Designing a minibinder for African swine fever virus MGF 100-1R

How does a small protein cover a greasy surface while accommodating the charges around it? That is the problem at this site on protein MGF 100-1R of African swine fever virus, where methionine, leucine, isoleucine and tyrosine lie among lysines, arginines and polar amides.

The target's sequence is: MVRLFHNPIKCLFYRGSRKTREKKLRKSLKKLNFYHPPGDCCQIYRLLENVPGGTYFITENMTNELIMIVKDSVDKKIKSVKLNFYGSYIKIHQHYYINIYMYLMRYTQIYKYPLICFNKYSYCNS

The starting binder, with 66 residues and four helices, is: DFVDRLLPMFTEQNLKDMERNIDDLGDPDSPFLRRFIRLLREAKRNPSRRRRFRRFLRRLWRRFFQ

This is the structural model for those sequences.
């Protein structure tokens, strides 16, 4: 599948500039229950060692780019994709998504295993 | 099968977060997304509603993924 959106004409009726919409989208993603602020990568990898395959979350890399992390359910390796933005759309590789949940839906449709949200409260308790 | 994988991926907290995002962003696809949320909630609560949700998913898929 080459593209999910071919026609940007829907954007003609958006209010505000493209950059303003990108800023709003970035802020909204940081409010999600599965957004984790950047931290020590060794701590993150230790936490991910014990989660089930299909576990996912969003964080920022060293250059403050938003990325999605998934523990692959088949090979159990940690995979990442960069989240790029174009207005209110999320661009991942060569596809555009109207929100992160559309990407999650496509992901599970392609790879055939369920995804499990790694929410902020999963590892904080004692 | 796809519906069975999808329903647990969306907790009530995820749906509330999605509704907040729709309100914040004002996307022109907001009516489709609100209907998605409503039908997904119905399908989680009542298994007899899953057929309706599956039909809606086919429409949504054709619109956004083909």
């Amino acid at each position: 599948m080459v593209r999910l959106f071919h026609n940007p004409i829907k954007c003609l009726f958006y209010r505000g500039s493209r950059k303003t919409r990108e800023k709003k989208l970035r802020k909204s993603l940081k409010k999600l229950n599965f957004y984790h602020p950047p931290g020590d990568c060794c701590q993150i990898y230790r936490l991910l060692e014990n989660v089930p395959g299909g576990t996912y979350f969003i964080t920022e890399n060293m250059t403050n780019e938003l990325i999605m992390i998934v523990k692959d359910s088949v090979d159990k390796k940690i995979k990442s994709v960069k989240l790029n933005f174009y207005g209110s759309y999320i661009k991942i590789h060569q596809h555009y998504y109207i929100n992160i949940y559309m990407y999650l839906m496509r992901y599970t449709q392609i790879y055939k295993y369920p995804l499990i949200c790694f929410n902020k409260y999963s590892y904080c308790n004692s | 099968d796809f519906v069975d994988r999808l329903l647990p991926m969306f907790t009530e907290q995820n749906l509330k977060d999605m509704e907040r995002n729709i309100d914040d962003l004002g996307d022109p696809d907001s009516p489709f997304l609100r209907r998605f949320i409503r039908l997904l909630r119905e399908a989680k609560r009542n298994p007899s509603r899953r057929r309706r949700f599956r039909r809606f998913l086919r429409r949504l898929w054709r619109r956004f993924f083909q």

Every structure and every effect on binding described here comes from computation, with nothing measured at the bench. Each round mutates the running best, which at first is the starting binder.

1. What happens when binder Leu60, in the fourth helix, becomes Met? Predicted affinity is about the same. The leucine rests against target Met102, whereas the methionine lies against target Met105. One hydrophobic contact seems to stand in for another, and Leu60 stays.

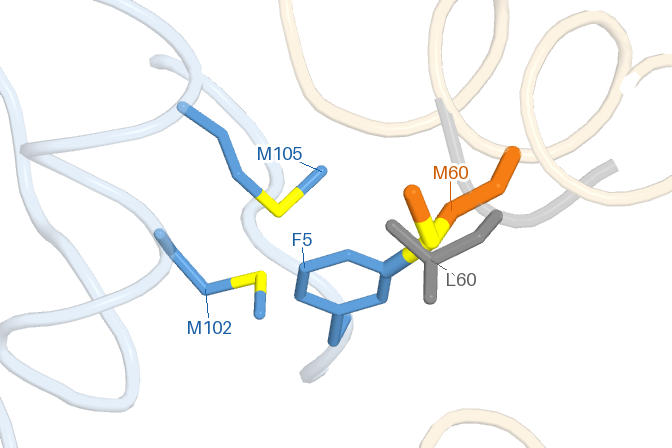
Leu60 to Met, with the old side chain in gray, the new one in orange, and target Phe5, Met102 and Met105 in blue. Throughout, dashed lines are the polar contacts of just the one model drawn; the discussion ignores those that don't recur across predictions.

2. How does Arg20 to Gln, in the binder's second helix, fare? By the model, this variant is less likely to bind. Arginine donates a hydrogen bond to the backbone of target Lys31, which the shorter, neutral glutamine may struggle to reach. The variant cannot be placed reliably enough to confirm this, and Arg20 is kept.

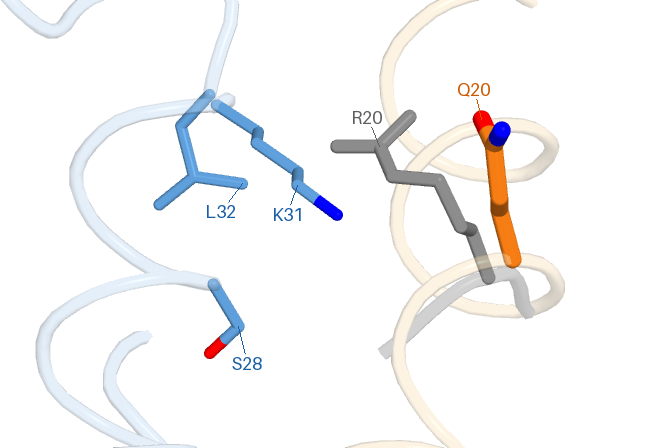
Arg20 to Gln, overlaid on the earlier pose, with target Ser28, Lys31 and Leu32.

3. What does Phe36 to Asp do in the binder's third helix? Predicted affinity is far lower. The phenylalanine ring sits against target Met105, and with aspartate no dependable binding arrangement emerges. Burying a charge beside a nonpolar side chain is probably costly, and the mutation is dropped.

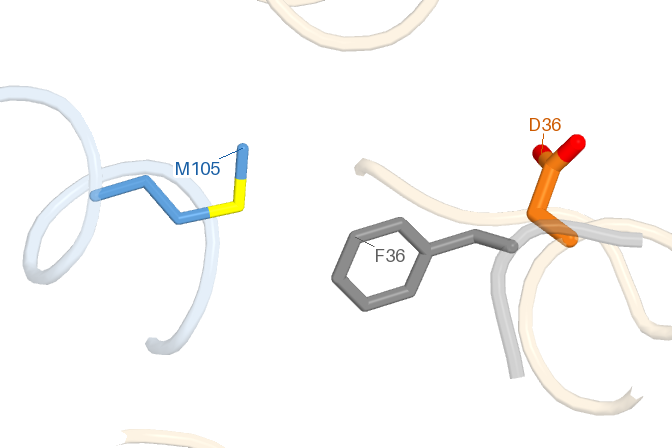
Phe36 to Asp, overlaid on the earlier pose, with target Met105.

4. What if binder Phe64, in the fourth helix, becomes Val? The model rates the variant less likely to bind. Phenylalanine touches target Phe5 and Ile98. Valine is also hydrophobic but may be too short to span them, although its placement is uncertain. The running best keeps Phe64.

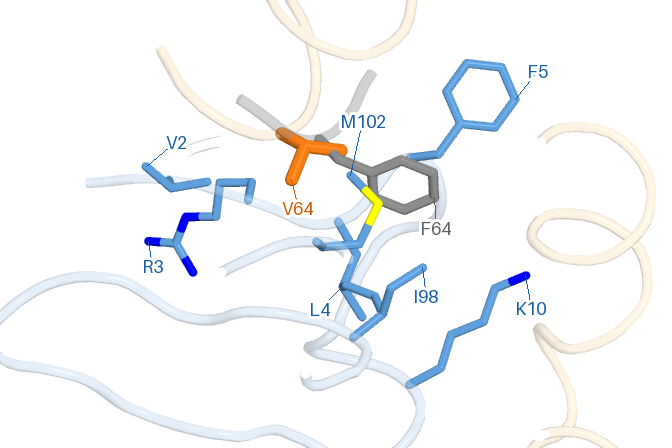
Phe64 to Val, with target residues including Phe5, Ile98 and Met102.

5. What comes of Arg63 to Met, next door in the same binder helix? Predicted affinity is lower, so the arginine remains. It has no lasting contact with the target, and the variant's position is unresolved, so the contacts do not explain the loss.

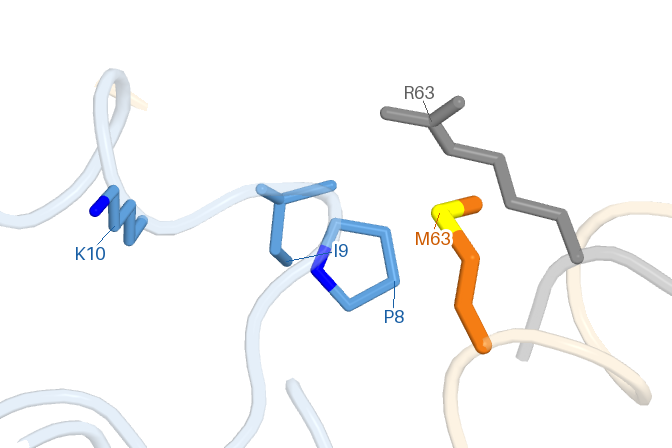
Arg63 to Met, with target Pro8, Ile9 and Lys10.

6. How does the binder respond to Phe10 to Tyr, in a loop, together with Asp29 to Pro, in the third helix? It is less likely to bind, by the model. Phe10 nestles against target Tyr101 and Met105, while Asp29 only grazes target Ile98. An added hydroxyl might fit poorly, or proline might disturb the helix, but with no trustworthy structure for the pair, neither can be singled out. Both are discarded.

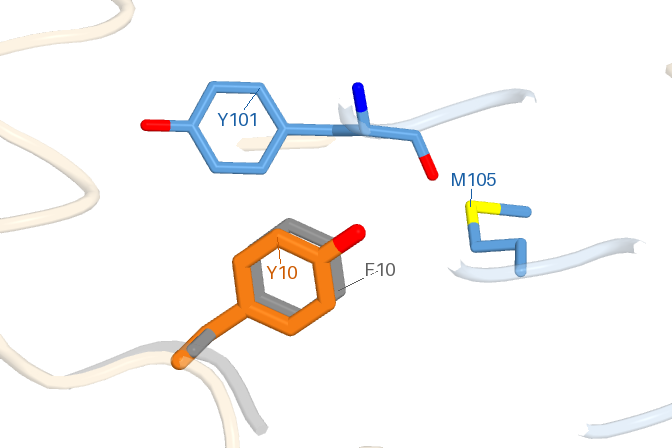
Phe10 to Tyr, overlaid on the earlier pose, with target Tyr101 and Met105.

7. And binder Phe10 to Leu, on its own? Predicted affinity comes out far lower. The ring that meets target Tyr101 and Met105 is gone, and leucine's contacts cannot be assigned with confidence. The tyrosine variant loses less, which suggests that aromatic size and shape matter here beyond simple greasiness. Phe10 stays.

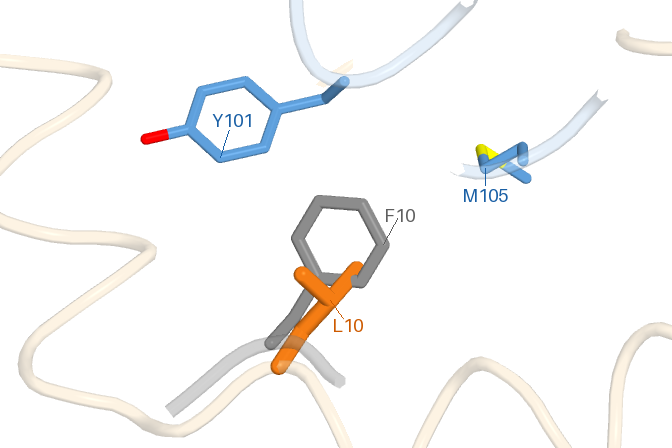
Phe10 to Leu, with target Tyr101 and Met105.

8. What follows from Asn14 to Ser, in the binder's second helix, plus Phe65 to Asp, in its tail? The pair makes binding less likely in the model and is set aside. Asn14 just brushes target Phe34, Tyr101 and Cys117, whereas Phe65 fits among target Leu4, Tyr97, Met102 and Arg106. Losing that ring is a plausible cause, but the mutations are not tested separately and the variant's geometry is unclear.

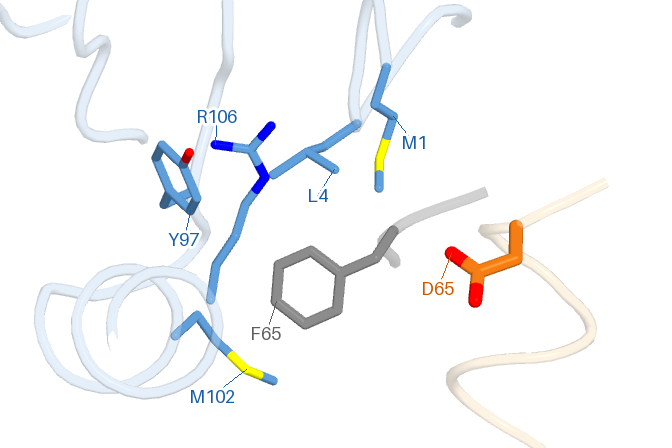
Phe65 to Asp, overlaid on the earlier pose, with target Met1, Leu4, Tyr97, Met102 and Arg106.

9. What is the effect of Leu6 to Met in the binder's first helix? It lowers predicted affinity, and Leu6 is retained. Branched leucine lies against target Met105 and may fit more snugly than a flexible methionine, for which the model finds no firm placement.

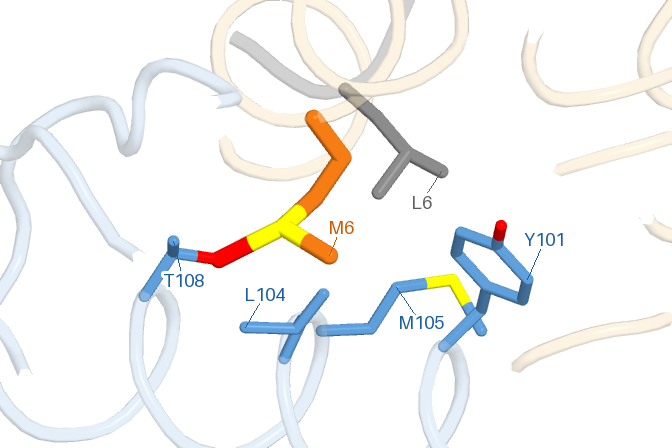
Leu6 to Met, with target Tyr101, Leu104, Met105 and Thr108.

10. What happens with Leu25 to Phe in the binder's second helix? The design is more likely to bind, by the model, and becomes the running best. Phenylalanine keeps the contacts with target Lys24 and Leu25 and also reaches target Ser88. The broader side chain appears to cover surface that leucine leaves open.

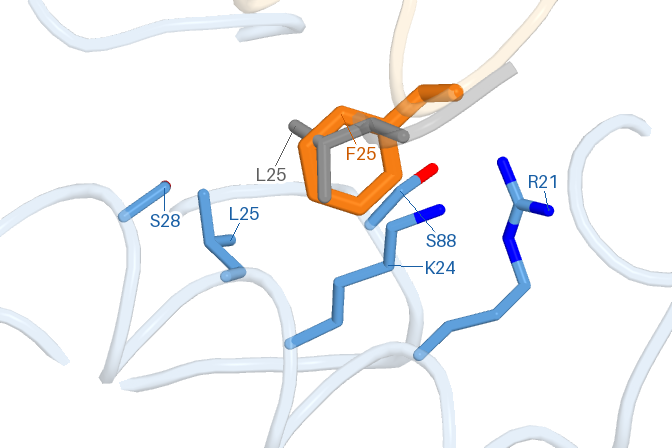
Binder Leu25 to Phe, with target Arg21, Lys24, Leu25, Ser28 and Ser88.

11. How does Pro8 to Arg, in the binder's first helix, turn out? Predicted affinity is higher, and the mutation is carried forward. Proline has no persistent partner on the target, while arginine leans on target Pro114. That contact may help, as may restoring the backbone NH that proline lacks, which generally suits a helix.

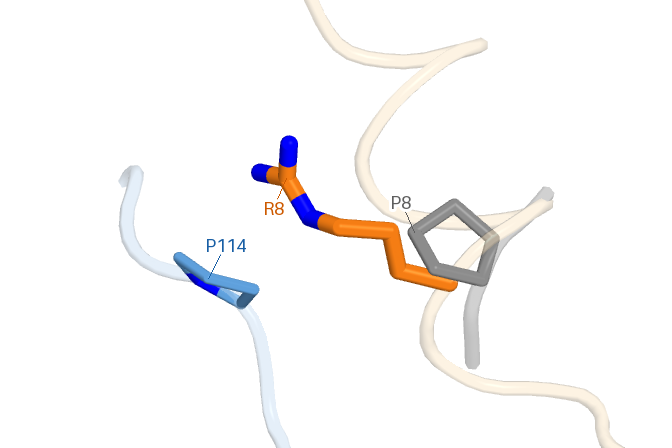
Pro8 to Arg, with target Pro114.

12. What about Asp24 to Glu with Arg45 to Glu, in the binder's second and third helices? Together they give higher predicted affinity, and both join the running best. Asp24 makes a backbone hydrogen bond to target Lys24, whereas the longer Glu24 forms a salt bridge with target Lys31. Position 45 has no steady contact before or after. Elsewhere, binder Asp17 and Asn21 gain hydrogen bonds to the backbones of target Asn33 and Ser28, respectively, binder Phe2 meets target Met105, and binder Phe25 leaves target Leu25. The added polar contacts could explain the gain, but this round isolates neither mutation.

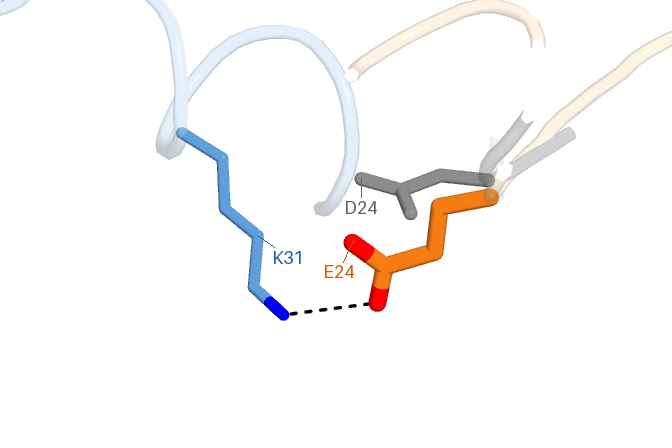
Asp24 to Glu, with the old binder overlaid on the new pose beside target Lys31.

13. What does Asp27 to Gly do in the loop after the binder's second helix? The model finds binding more likely, so Gly27 is adopted. Aspartate only skims target Ile98, and glycine has no regular contact, so the benefit may be indirect, with a more flexible loop letting the helix settle. Binder Gln13, Glu24 and Phe25 gain packing against target Asn33, Ser28 and Leu25, respectively. Binder Phe2 and Asn21 give up their gains from the previous round, and binder Asp17 stops packing against target Asn33.

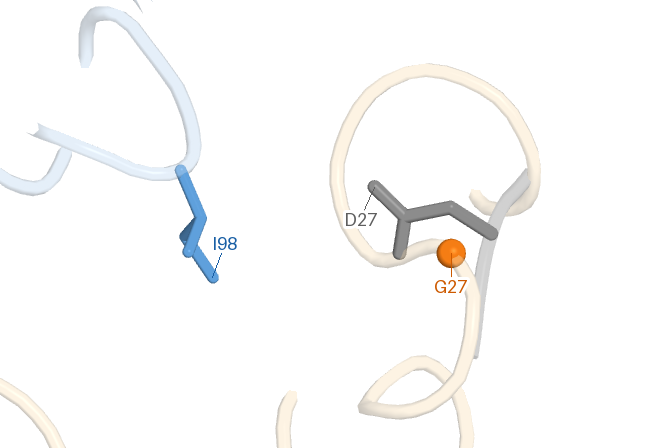
Asp27 to Gly, with target Ile98.

14. What if Gln13, in the binder's second helix, becomes Ser? Predicted affinity is essentially unchanged, and Gln13 stays. Serine replaces glutamine's packing against target Asn33 with a hydrogen bond. Binder Asp17 also gains packing and a hydrogen bond there, and binder Phe25 reaches target Leu29. The new hydrogen bonds may do little more than replace bonds to water.

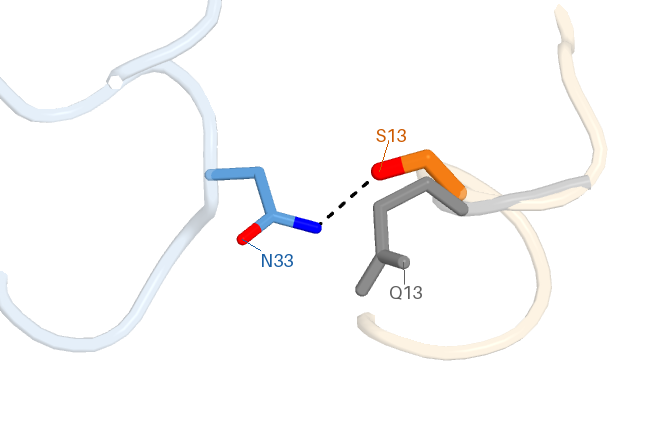
Gln13 to Ser, with target Asn33.

15. How do Arg8 to Ile and Phe64 to Leu, in the binder's first and fourth helices, fare together? By the model, the design is about as likely to bind as before, and neither is kept. Isoleucine sits against target Pro114, which arginine by now scarcely reaches, and leucine preserves phenylalanine's contacts with target Ile98 and Met102. Binder Pro28 picks up target Tyr14, but binder Leu60 loses target Met102 and Met105. Leucine may have reach that valine lacks at position 64, though the two mutations could also offset each other.

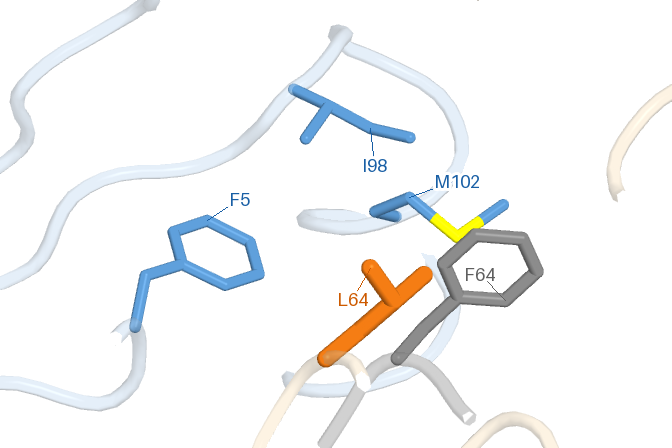
Phe64 to Leu, with target Phe5, Ile98 and Met102.

16. What comes of Asn21 to Leu in the binder's second helix? Predicted affinity is higher, making this the running best. Asparagine lightly touches target Ser28 and Lys31, while leucine settles against target Tyr101, probably extending the hydrophobic interface. Binder Asn14 also gains packing against that tyrosine and a hydrogen bond to target Tyr56. Binder Met9 shifts from target Thr108 to Met105, while binder Glu24 and Phe25 lose packing against target Ser28 and Leu32, respectively.

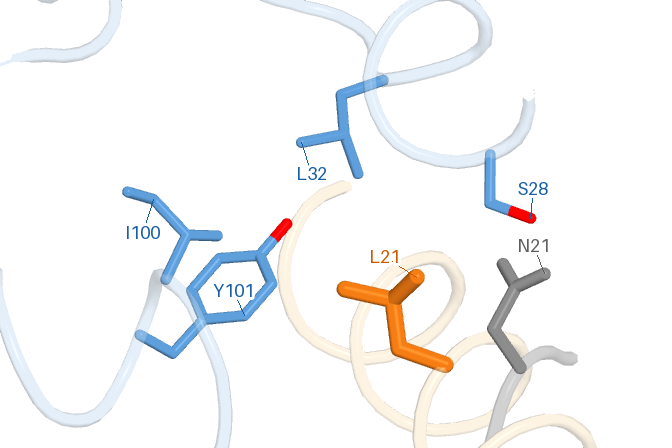
Asn21 to Leu, with the old binder overlaid on the new pose beside target Ser28, Leu32, Ile100 and Tyr101.

The best design overall carries Pro8 to Arg, Asn21 to Leu, Asp24 to Glu, Leu25 to Phe, Asp27 to Gly and Arg45 to Glu. Its predicted affinity is far higher than the starting binder's, and its interface is modelled with confidence.

Its sequence is: DFVDRLLRMFTEQNLKDMERLIDEFGGPDSPFLRRFIRLLREAKENPSRRRRFRRFLRRLWRRFFQ

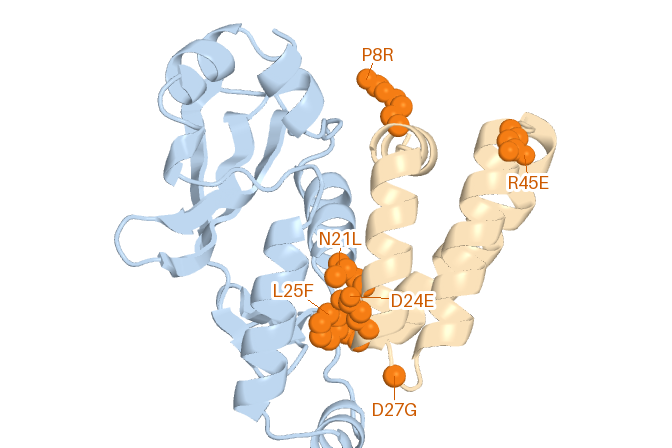
The final complex, with the target in pale blue, the binder in pale orange, and side chains that differ from the start as orange spheres.

What does this target want from a binder? The predictions favor a hydrophobic cover over target Ile98, Tyr101, Met102 and Met105. The binder supplies it through aromatic Phe10, Phe36, Trp61, Phe64 and Phe65, alongside Leu6, Met9, Met18, Leu21, Leu33 and Leu60, though several of these go untested. Among the residues tried, binder position 10 does best with phenylalanine and position 6 with leucine, while 60 accepts methionine and 64 may accept leucine.

Around that core, the model favors a binder with phenylalanine at 25, glycine at 27 and arginine over proline at 8. Binder Arg20 and Glu24 offer long polar side chains, and both end up hydrogen-bonded to target Ser28, so the earlier salt bridge appears dispensable. Glu24 is supported only in combination with Glu45. The predictions argue against putting aspartate or much smaller side chains in place of the core rings, and against assuming that a residue without steady contacts, such as binder Arg63, is free to change.